An arginine jutting from a helix stands out in this site on diphthamide biosynthesis protein 3, a surface otherwise rich in acidic side chains, with a few aromatic and aliphatic ones among them. The binder is a helical miniprotein of 94 residues. Every structure here is modelled, and every verdict on binding comes from a computed assessment of the interface, not from an experiment.

Target sequence: MPAQSIYDEIELEDMSYDAVKRVFHYPCPCGDRFEISRAQLREAEDIARCPSCSLLIRVVYDPLDFEDDVDEEDEPEKATISTQPVAIAA

Starting binder: SNNLSPAARARLVREMYEQIQVALRNPEKRRRLLRRIAREATAADVRVIIRRLRRAIAKRLALPPGKRSEYMERNIRHYREMVEELERIARALQ

Computed backbone of the complex, before any changes:
Amino acid sequence: MPAQSIYDEIELEDMSYDAVKRVFHYPCPCGDRFEISRAQLREAEDIARCPSCSLLIRVVYDPLDFEDDVDEEDEPEKATISTQPVAIAA
Amino acid sequence: SNNLSPAARARLVREMYEQIQVALRNPEKRRRLLRRIAREATAADVRVIIRRLRRAIAKRLALPPGKRSEYMERNIRHYREMVEELERIARALQ
């Protein structure tokens, strides 16, 4: 258990998902949003932080959902790979 | 509908799988996602998604029962339901 104060504990499915940036968001009382990325969840980080007010929430999720996550999402515009923009890049 | 390059198709399939992970408990999101898959995916695409879901189920079942959280147990049930629905879609698309 981290020594930091946790404002709330929420399930991942209650967060909004930005498929282009591969980042999850959840509303913060301050008017901004808590934020955690798929990459952070893959590394077993389960604390999302609000960038404006520093409140923290714990994200309840299934770590196995991210164990096989592919790191190739950042190649749609390079041209050296035959991958092309698709719904995710929109 | 099948004009995508292999790489673009792979990205579409990855995005659809990622959306499944966040829509399991929301019936409206789930229905909307299944309609989108039926409209935009090929039968081969759907079979890739089914294979990934089956691997996800098997990976969790390989854990000792005491190591599976209640959240994981819920995911197994929901992933099985998704496999059944996607199998129907794959049959309809072929």
């Amino acid at each position: 258990m981290p020594a930091q104060s946790i404002y709330d504990e929420i399930e991942l499915e209650d967060m909004s998902y930005d498929a282009v940036k591969r980042v999850f968001h959840y509303p913060c009382p301050c008017g901004d949003r808590f934020e955690i990325s798929r990459a952070q969840l893959r590394e077993a980080e389960d604390i999302a932080r609000c960038p404006s007010c520093s409140l923290l929430i714990r994200v309840v999720y299934d770590p196995l959902d991210f164990e096989d996550d592919v790191d190739e999402e950042d190649e749609p515009e390079k041209a050296t790979i035959s991958t092309q923009p698709v719904a995710i890049a929109a | 509908s099948n004009n995508l390059s292999p790489a673009a198709r792979a990205r579409l399939v990855r995005e659809m799988y990622e959306q499944i992970q966040v829509a399991l408990r929301n019936p409206e999101k789930r229905r909307r996602l299944l309609r989108r898959i039926a409209r935009e995916a090929t039968a081969a695409d759907v079979r890739v998604i089914i294979r990934r879901l089956r691997r996800a189920i098997a990976k969790r079942l390989a854990l000792p029962p005491g190591k599976r959280s209640e959240y994981m147990e819920r995911n197994i049930r929901h992933y099985r339901e998704m496999v059944e629905e996607l199998e129907r879609i794959a049959r309809a698309l072929q």

That arginine is the target's R38, and it meets E18 and Q21 on the binder's first helix. The binder's R25 faces the target's acidic E11, E13 and D14, while its third and fourth helices cover the target's stretch from V60 to D68. Each design is made from the best one so far, the incumbent, and compared with it. Mutations always refer to the binder.

The first design is A23S, at a loop alanine with no steady target contact. Predicted affinity rises, and this becomes the incumbent. The serine only grazes the target's E13, but the pose shifts and the backbone of binder L24 gains a hydrogen bond to E13. The benefit probably comes from how the loop now sits.

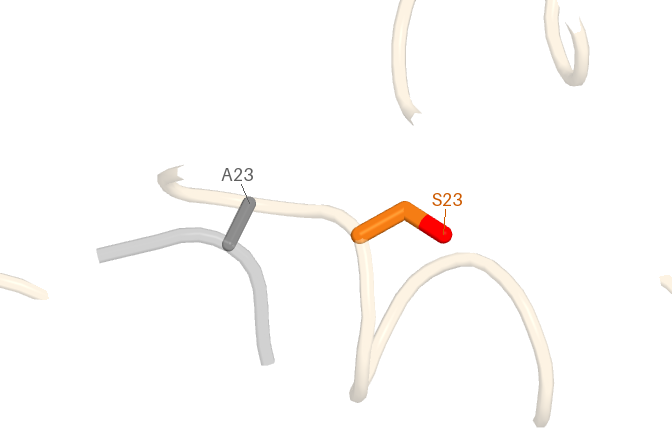
A23S, with no target residue close enough to draw; in the close-ups the old side chain is gray, the new one orange and target residues blue. These views use one predicted model apiece and draw its polar contacts as dashes; the text follows the consensus of the predictions, so the two can differ.

R60S replaces a third-helix arginine that forms salt bridges with the target's D62 and D65 and rests against its L64. Predicted binding is far weaker. The model cannot place this binder with any confidence, so there are no new contacts to read. Serine presumably lacks both the charge to pair with the aspartates and the length to cover the leucine.

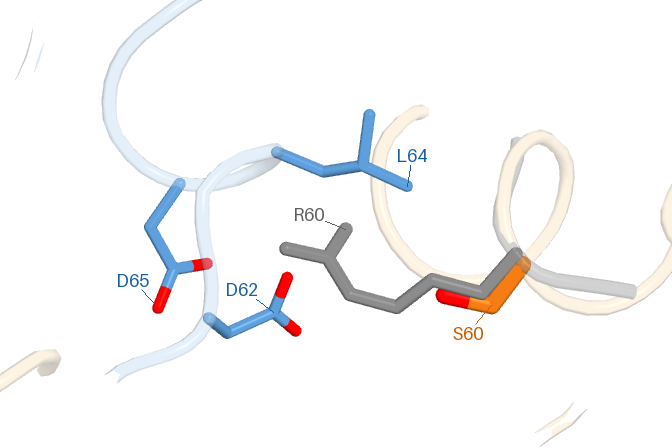
R60S, laid onto the incumbent's pose, with target D62, L64 and D65.

L24A trims the loop leucine whose backbone bonds to the target's E13. The design ranks about level, and the incumbent stays. The alanine only brushes E13, while binder N75 picks up a hydrogen bond to target D65. The leucine side chain seems dispensable.

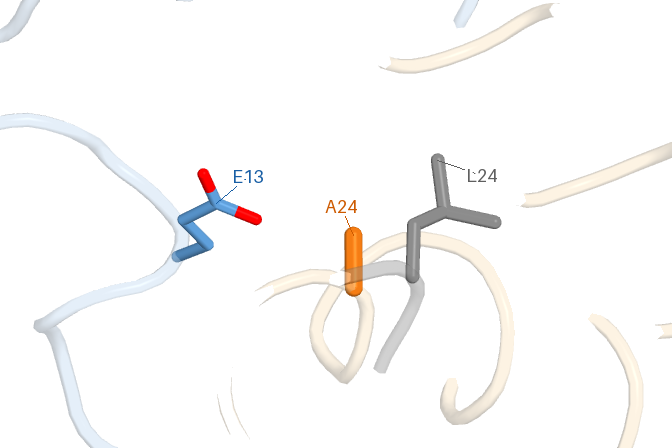
L24A beside target E13.

E18D shortens a glutamate that pairs with the target's R22 and R38, hydrogen bonds to its Y17, leans on Y17 and R38, and lies near the like charge of D69. Predicted affinity falls. Aspartate keeps all the same partners, so the contacts do not explain the drop, though a shorter side chain may reach them with poorer geometry.

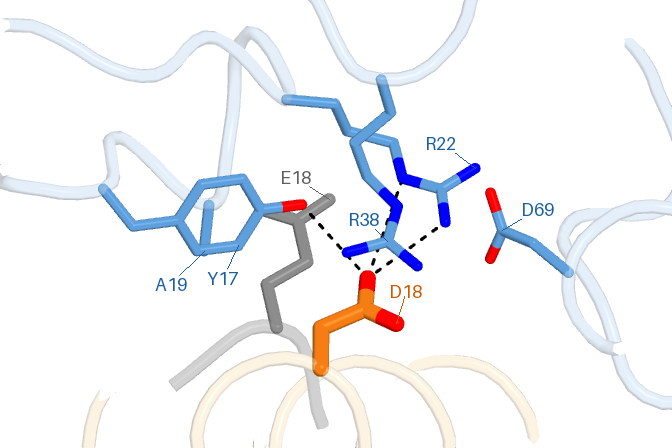
E18D with target Y17, A19, R22, R38 and D69.

The next design combines E18D, at that same arginine-facing glutamate, with V48I, at a third-helix valine that has no lasting target contact. It is inferior by the score. The aspartate again keeps the glutamate's partners and the isoleucine finds none. Since E18D loses ground alone, it is the likelier cause.

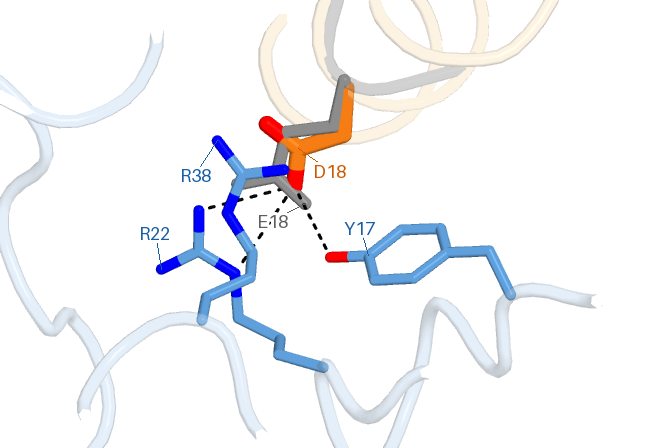
E18D in the double mutant, the old binder laid onto the new pose, with target Y17, R22 and R38.

Q21K changes a first-helix glutamine that hydrogen bonds to the target's R38 and to the backbone of D65, against which it also packs. The mutation is predicted to diminish binding. Lysine keeps the D65 contacts and adds a salt bridge to target D69, but it puts a positive charge beside R38 in place of a hydrogen bond. Binder E18 also loses its bond to target Y17, and the binder's loop backbone lets go of E13. Repulsion and the lost bonds seem to outweigh the new ion pair.

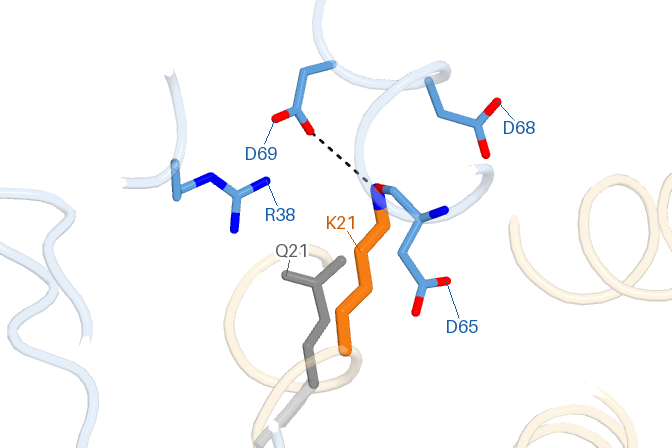
Q21K with target R38, D65, D68 and D69.

V48I now comes alone, at the valine that sits clear of the target. Predicted affinity is essentially unchanged, and the mutation is not kept. Isoleucine makes no steady contact either, which supports blaming E18D for the earlier pair's result.

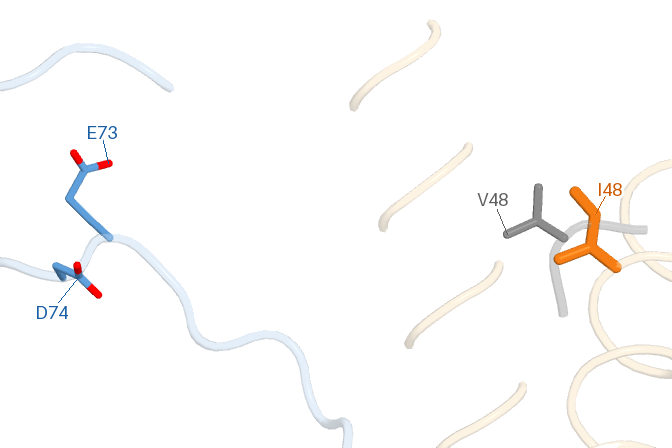
V48I with target E73 and D74.

R51T swaps a third-helix arginine that has no regular partner on the target. The ranking hardly moves, so the incumbent stands. Threonine is just as unengaged, suggesting that this positive charge contributes little despite the target's acidity.

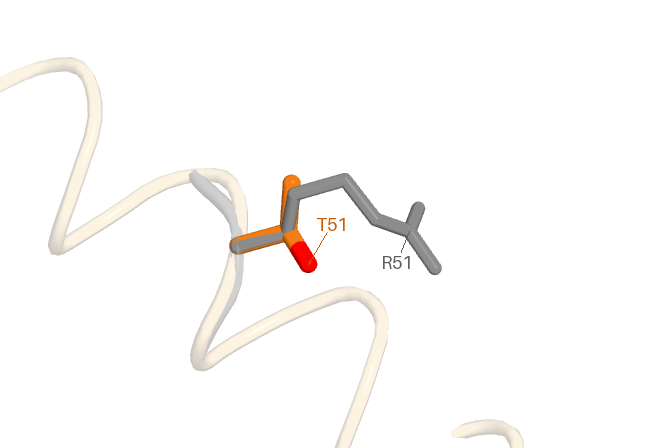
R51T, the old binder laid onto the new pose, with no target residue in drawing range.

E18A and S23A arrive together, removing the glutamate that engages the target's Y17, R22 and R38 and reverting the serine that grazes E13. This design ranks far lower. Neither alanine holds a contact, the pose shifts, and the hydrogen bonds from binder Q21 to R38 and from binder L24 to E13 disappear. Losing the salt bridges is plausibly costly, but a helpful mutation is undone too, so the blame cannot be divided.

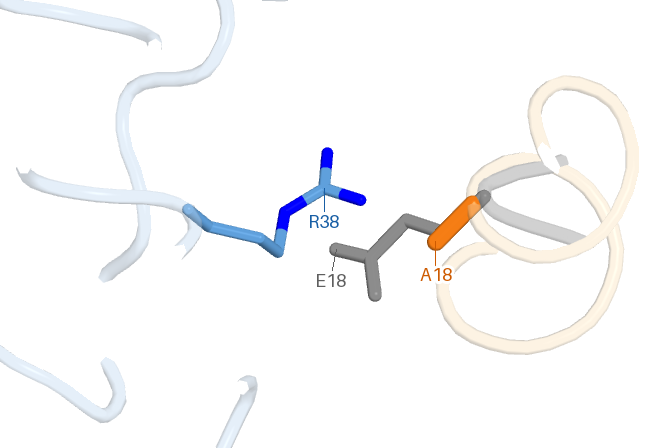
E18A, the old binder laid onto the new pose, with target R38.

Q21R returns to the glutamine that links the target's R38 and D65. Predicted binding is weaker. Arginine keeps the D65 contacts and adds a salt bridge there, but like lysine it brings a positive charge close to R38. The pose shifts, costing binder R25 its salt bridge to E13 and binder K59 its packing on target L64. Again, a new ion pair does not appear to make up for the lost bond to R38.

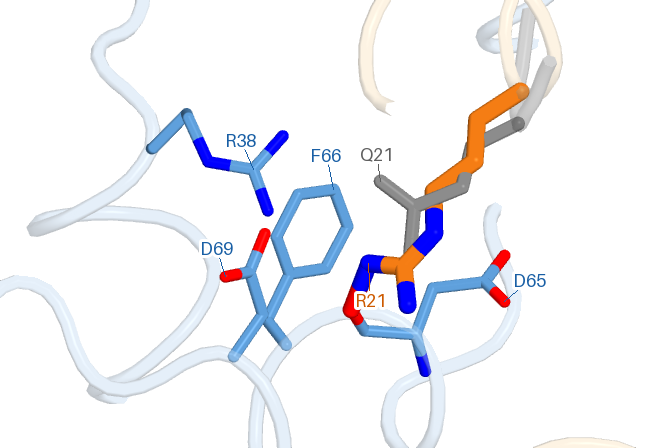
Q21R with target R38, D65, F66 and D69.

R9D reverses the charge of a first-helix arginine with no steady target contact. Predicted affinity drops. The aspartate has no partner either, so the contacts offer no explanation; a less favorable overall charge against an acidic target is only a guess.

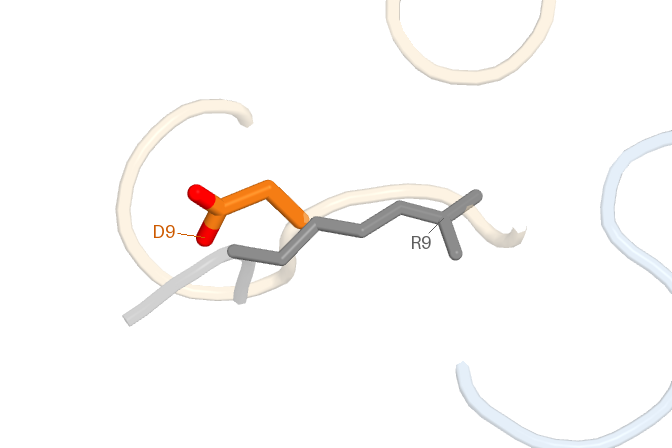
R9D, the old binder laid onto the new pose, with no target residue near enough to show.

Q19Y alters a first-helix glutamine that only skims the target's Y17 and A19. It is predicted to boost binding and takes over as the incumbent, with A23S retained. The tyrosine packs against both residues. A broad aromatic ring likely suits this small nonpolar patch better than a flexible amide does.

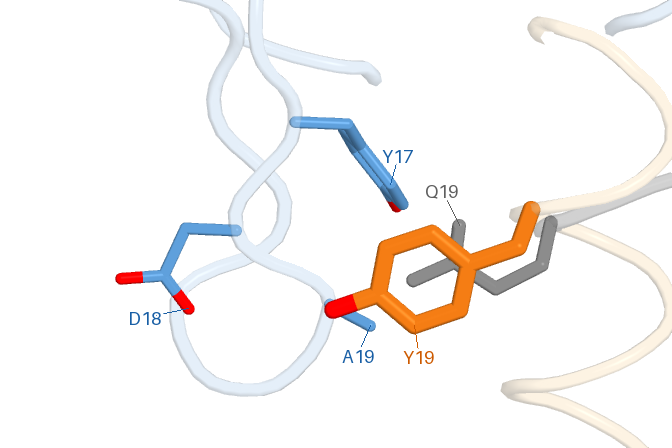
Q19Y with target Y17, D18 and A19.

L24A is then paired with Y71L. Binder L24 bonds to the target's E13 through its backbone, and Y71, on the fourth helix, lies against the target's E11, V60, Y61 and D62. The pair is far superior by the score, and both mutations join the incumbent. Alanine keeps the backbone bond, and leucine keeps the tyrosine's partners except D62. Binder M72 moves from target D62 to P63, binder R74 gains a salt bridge to E13, and binder R14 packs against target R22. A smaller side chain at 71 may let the helix settle more snugly. L24A was neutral on an earlier incumbent, which points toward Y71L, but that mutation is never tested alone.

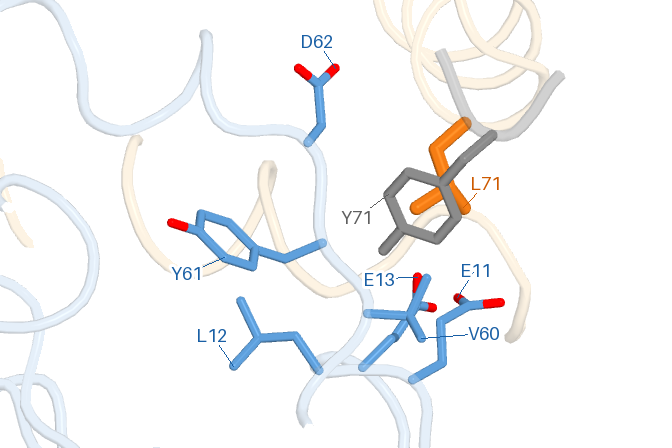
Y71L with target E11, L12, E13, V60, Y61 and D62.

N75K replaces a fourth-helix asparagine that hydrogen bonds to the target's D62. Predicted binding is about the same, and the asparagine stays. Lysine rests on D62 and forms salt bridges with E13 and D65, and binder R52 pairs with target E72. However, binder R74 loses E13 and M72 loses P63, so the gains and losses may simply cancel.

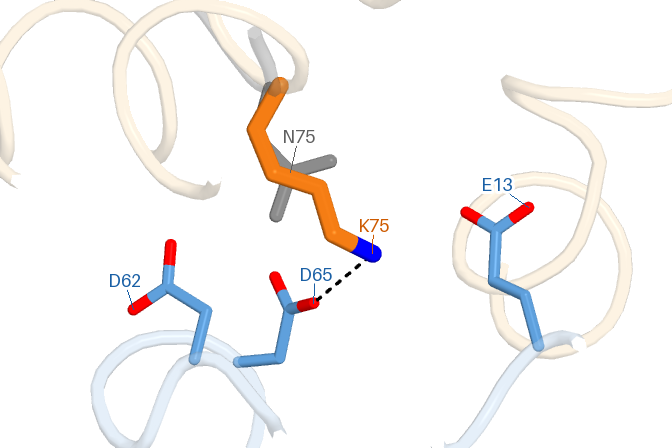
N75K with target E13, D62 and D65.

Q21L and A24V change the glutamine bonded to the target's R38 and D65 and the alanine whose backbone bonds to E13. Predicted affinity falls sharply. Leucine lies against target D65 and F66 but cannot make the glutamine's hydrogen bonds, and valine scarcely reaches E13. The pose shifts, and the M72–P63 and R74–E13 contacts from binder to target are lost. Either mutation, or both, could be responsible.

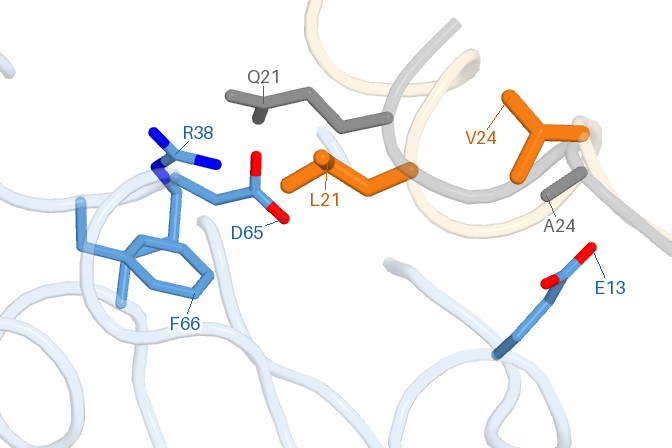
Q21L and A24V with target E13, R38, D65 and F66.

Q21T puts a short polar residue in place of that same R38- and D65-bonded glutamine. It ranks lower. Threonine still touches D65 but makes neither hydrogen bond. Every replacement tried here loses the bond to R38, which suggests that the position needs both glutamine's reach and its neutral amide.

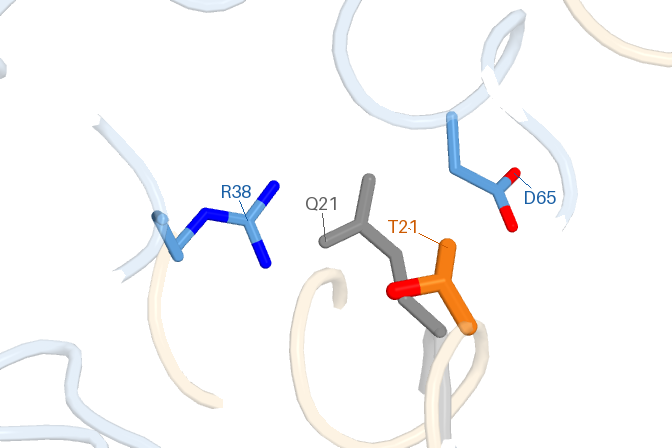
Q21T with target R38 and D65.

Y79K exchanges a fourth-helix tyrosine that hydrogen bonds to the target's D65. The design is inferior by the score. Lysine forms a salt bridge with D65, and binder N75 bonds there too, but the backbone bonds from binder A24 and R25 to E13 vanish, as does binder K59's packing on L64. Binder R60 already pairs with D65, so another cation may add too little to cover those losses.

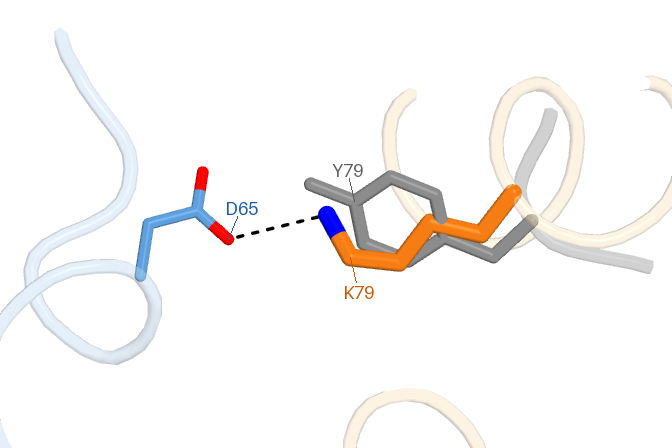
Y79K with target D65.

R25Q neutralizes the loop arginine that pairs with the target's E11 and D14, lies against E11 and E13, and bonds to E13 through its backbone. Predicted binding is much weaker. Glutamine holds no steady contact, the pose shifts, and binder M72 comes off target P63. The positive charge probably anchors the loop to this acidic cluster.

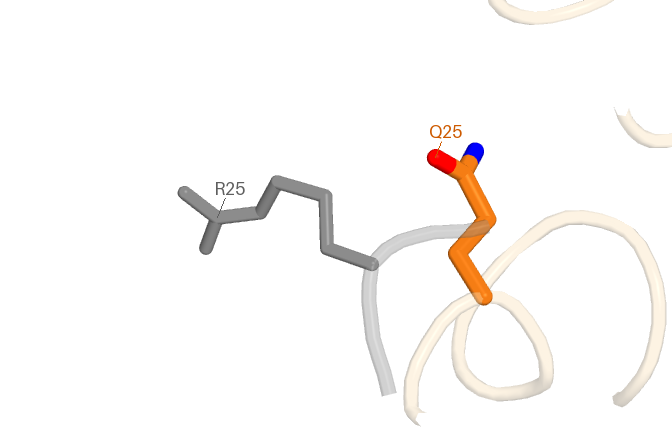
R25Q, the old binder laid onto the new pose, with no target residue close enough to draw.

L63H and L71W replace a loop leucine that brushes the target's L64 and the fourth-helix leucine seated on its E11, V60 and Y61. The design ranks far below the incumbent. Neither new residue keeps a steady contact, the pose shifts, and binder K59, M72 and R74 lose their contacts with L64, P63 and E13, respectively. Tryptophan may be too bulky for this seat, although the histidine's share is unknown.

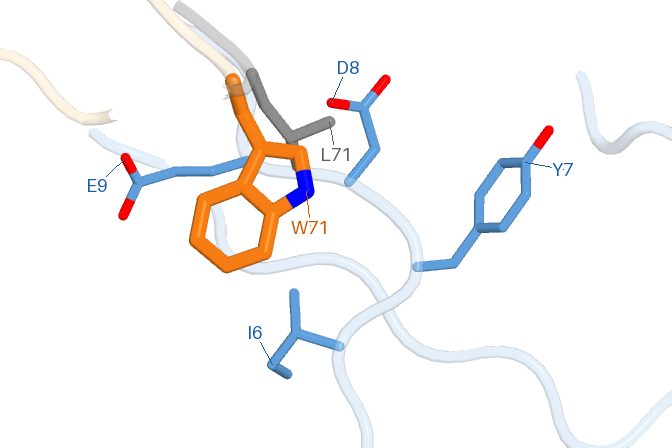
L71W, the old binder laid onto the new pose, with target I6, Y7, D8 and E9.

The best design overall carries Q19Y, A23S, L24A and Y71L. It ranks far higher than the starting binder, and its interface is modelled with confidence.

Final binder: SNNLSPAARARLVREMYEYIQVSARNPEKRRRLLRRIAREATAADVRVIIRRLRRAIAKRLALPPGKRSELMERNIRHYREMVEELERIARALQ

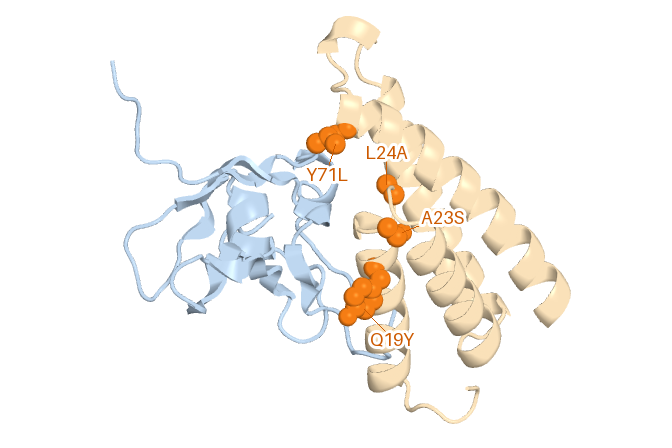
The final complex, target pale blue and binder pale orange, with side chains that differ from the start shown as orange spheres.

For this target, the predictions favor arginines at binder positions 25 and 60, the first facing the target's E11 and D14 and the second spanning its D62, L64 and D65. Around the target's R38, they favor a full-length glutamate at binder 18 and a neutral, hydrogen-bonding glutamine at 21. The nonpolar patches appear to want a tyrosine at binder 19, against the target's Y17 and A19, and probably a leucine at 71, against its V60 and Y61. Serine at binder 23, with alanine at 24, suits a loop whose backbone bonds to E13, and tyrosine is preferred to lysine at 79. The things to avoid are shortening or neutralizing the charged anchors, placing a cation beside R38, putting an acid at binder 9 and, less certainly, adding bulk at 71. Acidic as the target is, none of the added lysines or arginines improves predicted binding, even though each forms a new salt bridge.